# Side-chain swaps in a nanobody against a two-component response regulator

The target was a two-component response regulator from Planctomycetota, possibly just one domain of it: MRLDLATHRAERAGQKLDLTAKEEALLVFFLRHPGEVLSRTRIYEAVWDERYDGLSNTLEVHVMELRKKLEAHGARLIRTLRGRGYSFGAEPE

The starting nanobody, numbered sequentially along its chain, was: QVQLQESGGGLVQAGGSLRLSCAASGNTLLKYANGWYRQAPGKEREFVAAITGGDILFYADSVKGRFTISRDNAKNTVYLQMNSLKPEDTAVYYCASLFNGYWGQGTQVTVSS

Predicted structure:
Amino acid sequence: MRLDLATHRAERAGQKLDLTAKEEALLVFFLRHPGEVLSRTRIYEAVWDERYDGLSNTLEVHVMELRKKLEAHGARLIRTLRGRGYSFGAEPE
Amino acid sequence: QVQLQESGGGLVQAGGSLRLSCAASGNTLLKYANGWYRQAPGKEREFVAAITGGDILFYADSVKGRFTISRDNAKNTVYLQMNSLKPEDTAVYYCASLFNGYWGQGTQVTVSS
Repeated sequence: MRLDLATHRAERAGQKLDLTAKEEALLVFFLRHPGEVLSRTRIYEAVWDERYDGLSNTLEVHVMELRKKLEAHGARLIRTLRGRGYSFGAEPE
Repeated sequence: QVQLQESGGGLVQAGGSLRLSCAASGNTLLKYANGWYRQAPGKEREFVAAITGGDILFYADSVKGRFTISRDNAKNTVYLQMNSLKPEDTAVYYCASLFNGYWGQGTQVTVSS
């Protein structure tokens, strides 16, 4: 069962980014792991809540769309580490 | 030298409030994104709250409705208002500039019952 993380913050000041449910789940996962080098497998299994089934570029497409939306609001937070996966925010400590 | 400095921690009774501040010096860029994290003894660091450059706010479920993150871009400072504090909120609280990866040294928050 996939977590429903779409219902966060209708707090007064903030508006949600225009994210799909999966993009939001991906962002929440990244927020929980700042600075870690996160493999594609680890991200996929955490966010899609299933075994890695050999789907083609599903994760990469979602990361690309999430990155574009974050950068449009001045937040360059997702780094691609070629051959290793992704990092959110800073390089690891 | 670029640094983040947290302040405002301390000892407070359950039900009380504290306001944490995170001031940045040098080229630390809090205006793009900042996060607050906390770590209790013997536990993994956990996410508390974040604010993006577009002022989109995220909160951990455990603090929603009690904590509020805000930012003053002119002062390059981010705040965490913590209300209705509980003993389980006891931890070292860290400020992070998510854009360029700087972390503060942390400020202790202790909530007594």

All structures and binding effects described here were predicted by computation, not measured.

Trial 1. The binder with L to H at position 98 and G to K at position 101, both in CDR3, was predicted to underperform the working design, initially the starting sequence. Neither version could be placed reliably on the target, so no contacts explained the drop.

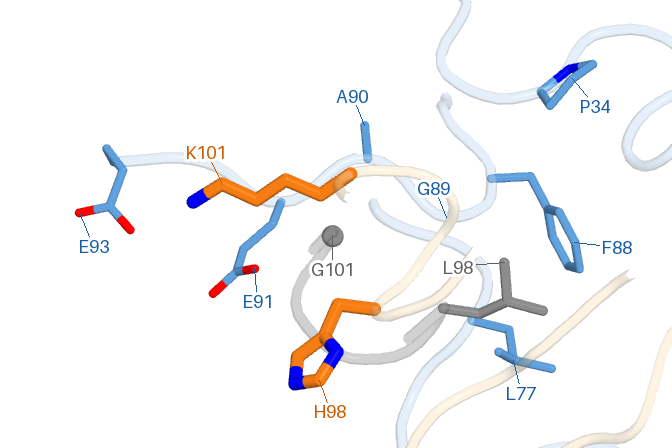
L to H at 98 and G to K at 101, with old side chains gray, new ones orange and target residues, including P34 and A90, blue. Dashes in these pictures mark polar contacts in a single prediction; the discussion ignores those that don't recur across predictions.

Trial 2. For I to L at position 56, in CDR2, predicted binding was essentially unchanged. The leucine lay against target L17 and H73, but the isoleucine version had no dependable placement for comparison. The swap was not kept.

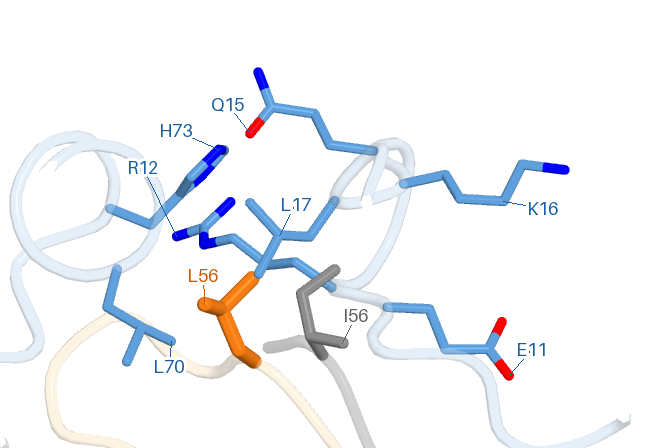
I to L at 56, with target L17, L70 and H73.

Trial 3. With Y to R at position 32 in CDR1 and D to G at position 55 in CDR2, the predicted outlook was negative. The binder's placement stayed uncertain, leaving the cause unknown, and both swaps were dropped.

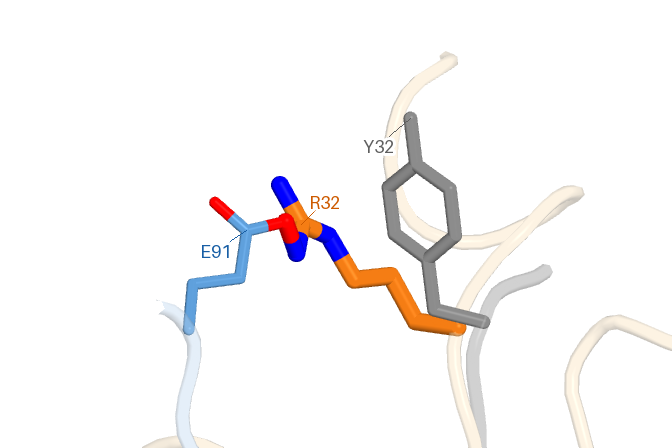
Y to R at 32, with the old binder laid onto the new pose and target E91 drawn.

Trial 4. Pairing Y to R at position 32 with F to Q at position 99, in CDR3, amounted to a large predicted upgrade. The binder now settled into a defined position. Q99 hydrogen-bonded to the backbone of target R76, which a phenylalanine side chain cannot do, while R32 made no consistent contact. That hinted at Q99, although this trial could not separate the swaps. The pair became the working design.

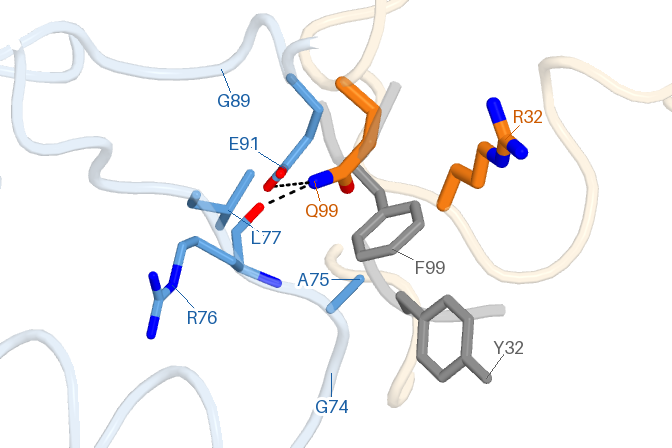
Y to R at 32 and F to Q at 99, with target G74, A75, R76 and L77.

Trial 5. Introducing Q to S at position 99 and G to I at position 101 brought a predicted decline. S99 traded the bond to target R76 for a backbone hydrogen bond with target E91. G101 had only grazed target A90, whereas I101 rested on target P34, G35 and G89. The binder moved, and its L98 lost both its packing on target P34 and its backbone bond to target A90. Those losses may have outweighed the new contacts.

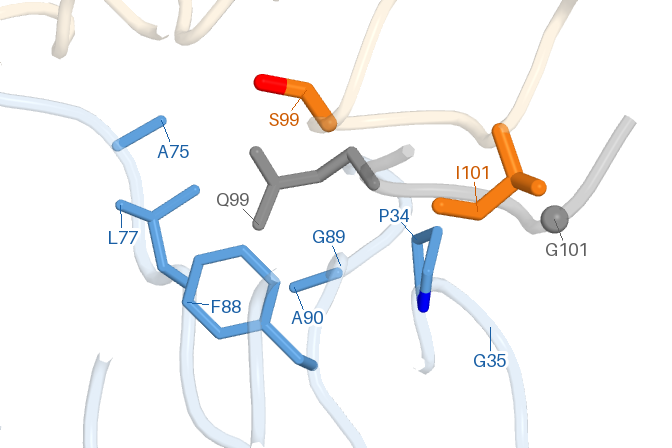
Q to S at 99 and G to I at 101, with target P34, G35, G89 and A90.

Trial 6. The binder with D to T at position 55 was predicted to fall short of the working design. Neither side chain touched the target consistently, but the binder shifted and its G54 lost a backbone hydrogen bond with target H73. The effect was probably indirect, through the shape of CDR2.

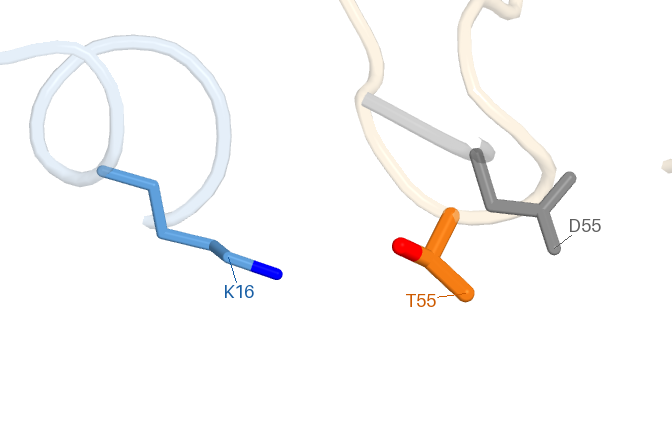
D to T at 55, with target K16.

Trial 7. For T to W at position 52 in CDR2 and N to Y at position 100 in CDR3, predicted binding weakened. T52 had brushed target H73 and L77, and N100 target A90. Now W52 pressed on target L70 and L77, and Y100 on target E91. The added bulk apparently displaced the binder, which lost the backbone bonds from G54 to target H73 and from L98 to target A90, plus L98's packing on target P34. Either swap could have been responsible.

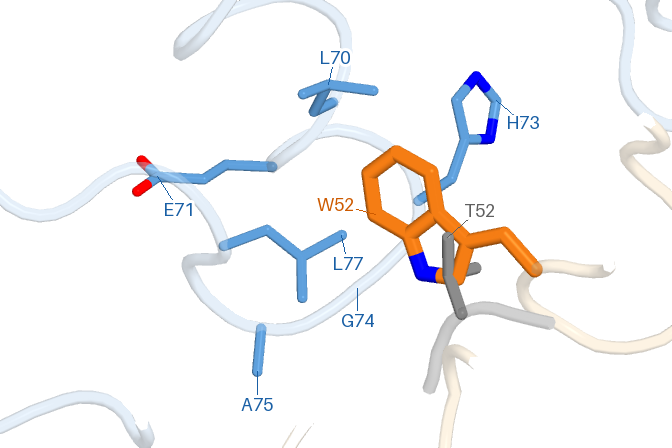
T to W at 52, with target L70, H73 and L77.

Trial 8. With G to K at position 54, in CDR2, the computed outlook was unfavorable. Packing on target H73 and G74 replaced the glycine's backbone bond to H73. As the binder shifted, its T52 reached target A75, but its Q99 lost the bond to target R76. Glycine may have allowed a loop shape that lysine could not easily adopt.

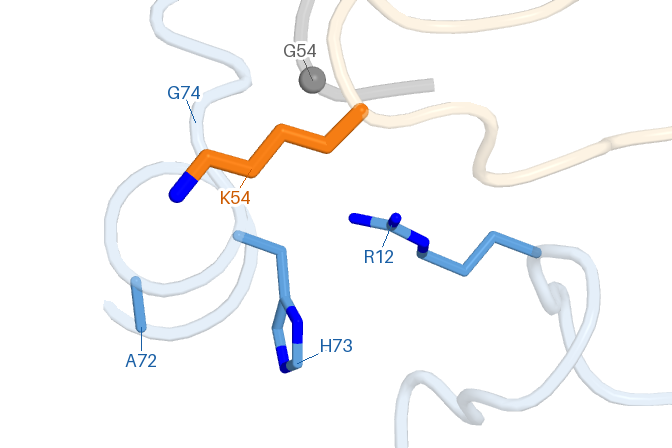
G to K at 54, with target H73 and G74.

Trial 9. Swapping T to I at position 52 was a predicted upgrade. Where threonine had made only glancing contact, isoleucine packed against target L27 and L77, a plausible fit of one hydrophobic side chain among others. The binder repositioned, bringing its R32 onto target G74, A50 onto target L31 and Q99 onto target R76. It gave up G54's bond to target H73 and L98's packing on target P34, so neither appeared indispensable. I52 joined the working design.

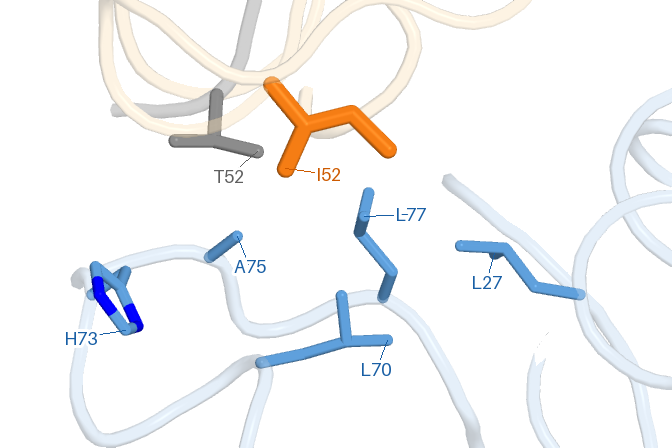
T to I at 52, with target L27, L70 and L77.

Trial 10. Introducing I to Y at position 52 produced a steep fall in predicted binding. Isoleucine's packing on target L27 and L77 gave way to a complex with no reliable arrangement. A rigid ring with a polar tip was probably a poor fit between these leucines.

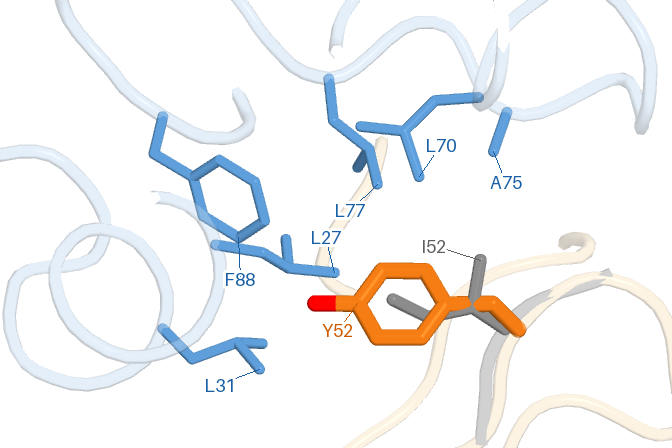
I to Y at 52, with the variant laid onto the earlier design's pose beside target L27, L70 and L77.

Trial 11. The binder with R to Y at position 32 was predicted to roughly match the working design. Tyrosine still lay against target G74 but lacked arginine's hydrogen bond to that residue's backbone, and binder Q99 stopped packing on target R76. Since restoring the original residue cost so little, Q99 was the likelier source of the gain in trial 4. R32 stayed.

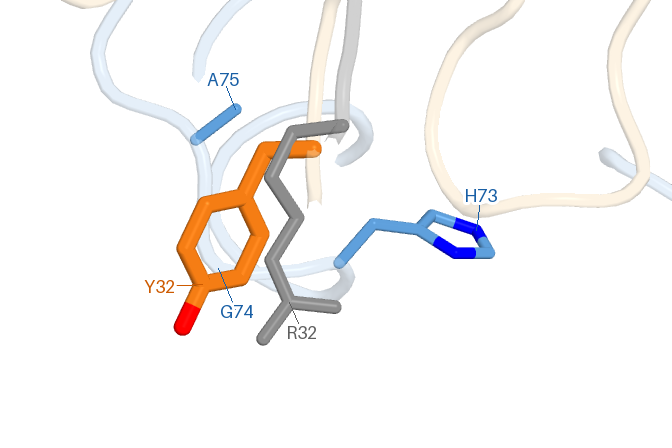
R to Y at 32, with target H73, G74 and A75.

Trial 12. For G to T at position 101, predicted binding held about level. Glycine had scarcely reached target A90, while threonine hydrogen-bonded to its backbone and packed on target P34 and G35. The binder shifted, its L98 met target F88, and the backbone bond with target A90 passed from L98 to Q99. The rearrangement seemed to offer no net benefit, and G101 remained.

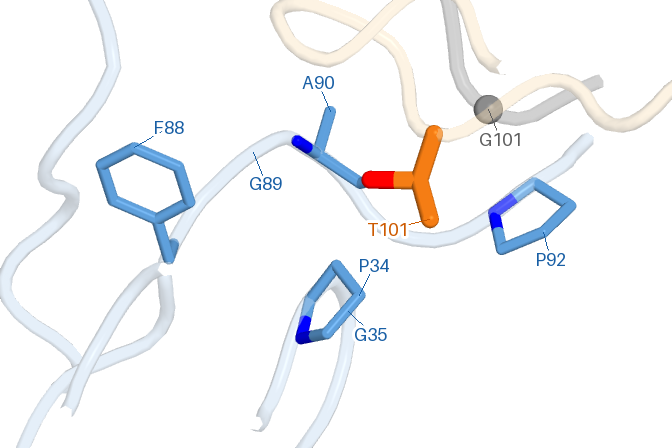
G to T at 101, with target P34, G35 and A90.

Trial 13. With I to L at position 52 and I to M at position 56, the predicted outlook was neutral. L52 preserved the packing on target L27 and L77, suggesting that a similar aliphatic shape would serve. M56 kept isoleucine's contact with target L17, left target H73 and formed a backbone bond with target G14. The binder moved and its R32 came off target G74. Neither swap was carried forward.

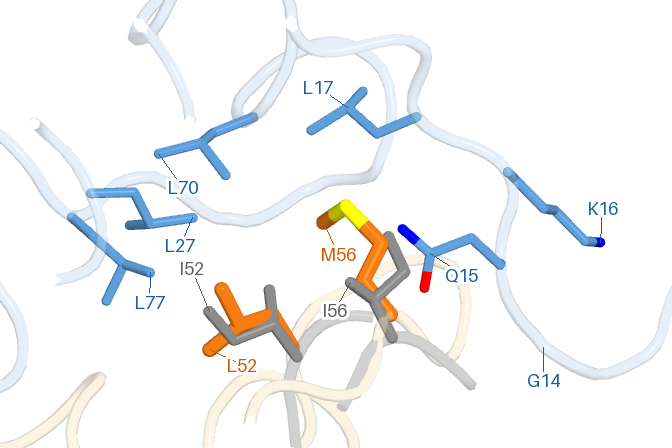
I to L at 52 and I to M at 56, with target G14, L17, L27 and L77.

Trial 14. Swapping I to W at position 52 was a severe predicted downgrade. In place of isoleucine's fit against target L27 and L77, there was no trustworthy placement at all. Together with the tyrosine result, this suggested too little room for a large aromatic ring.

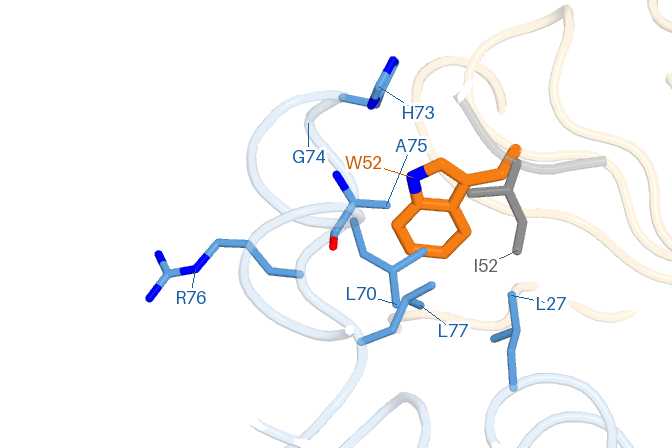
I to W at 52, with the variant laid onto the earlier design's pose beside target L27, L70 and L77.

Trial 15. Introducing G to K at position 53, in CDR2, lowered predicted binding. Like glycine, lysine only skimmed target H73, while binder I52 lost target L27 and binder Q99 stopped packing on target R76. The long side chain seemed to disturb its neighbor's fit and add nothing in return.

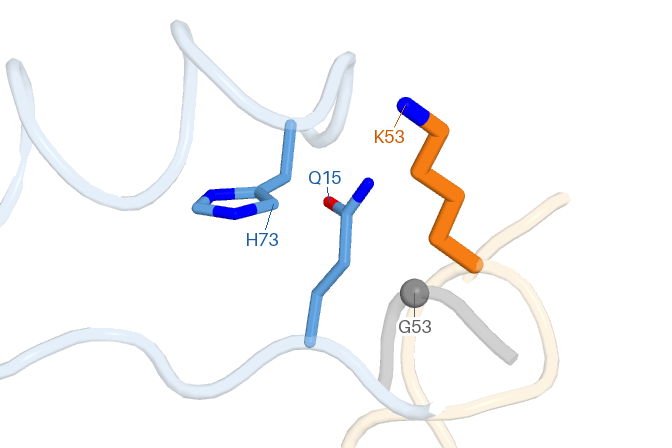
G to K at 53, with target Q15 and H73.

Trial 16. The binder with F to V at position 58, in CDR2, was predicted to outbind the working design. Phenylalanine had rested on target E24, L27 and L31, and valine retained just the leucines. The binder shifted, with its I52 gaining target L70 and its D55 gaining target H73, although Q99 no longer packed on target R76. The smaller side chain may have let CDR2 seat more closely. V58 was kept.

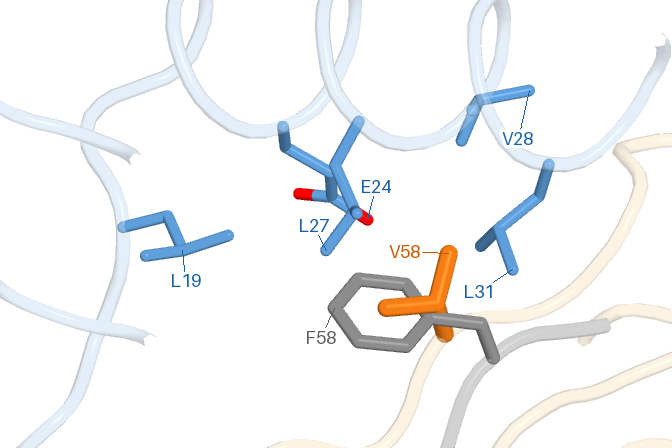
F to V at 58, with target E24, L27 and L31.

The best design overall carried Y to R at 32, T to I at 52, F to V at 58 and F to Q at 99. It had a confidently modelled interface and was predicted to bind far better than the start: QVQLQESGGGLVQAGGSLRLSCAASGNTLLKRANGWYRQAPGKEREFVAAIIGGDILVYADSVKGRFTISRDNAKNTVYLQMNSLKPEDTAVYYCASLQNGYWGQGTQVTVSS

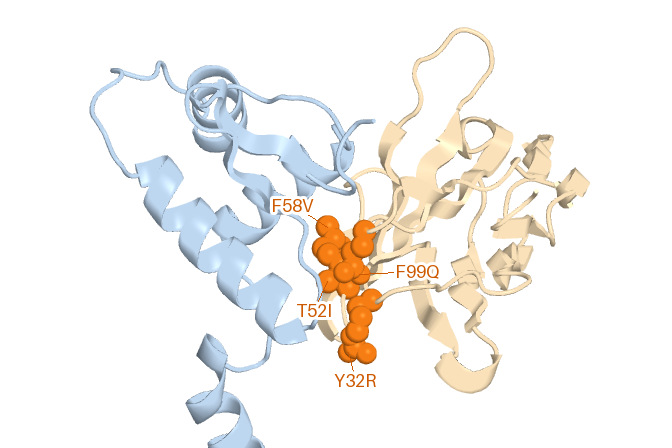
The whole final complex, with the target pale blue, the binder pale orange and side chains that differ from the start as orange spheres.

The predictions favored compact hydrophobic side chains against the target's leucines. Binder I52 packed on target L27, L70 and L77, and binder V58 on target L27 and L31. Binder A33 added contact with target L77, and A50 and framework F47 with target L31. Two other framework residues, left untested, supplied polar contacts: Y37 hydrogen-bonded to the backbone of target L31 while packing on target P34, and K64 formed a salt bridge with target E24.

Along the target's loops, the models favored glutamine at binder position 99, which ended up against target A75 and L77, with L98 making its backbone bond to target A90. Binder D55 and I56 covered target H73. Binder R32 bonded to the backbone of H73 and lay on target G74, though tyrosine had served about as well. The predictions argued for keeping glycine rather than lysine at binder positions 53 and 54, aspartate rather than threonine at 55, and valine rather than phenylalanine at 58. Most strongly, they argued against tyrosine or tryptophan at 52.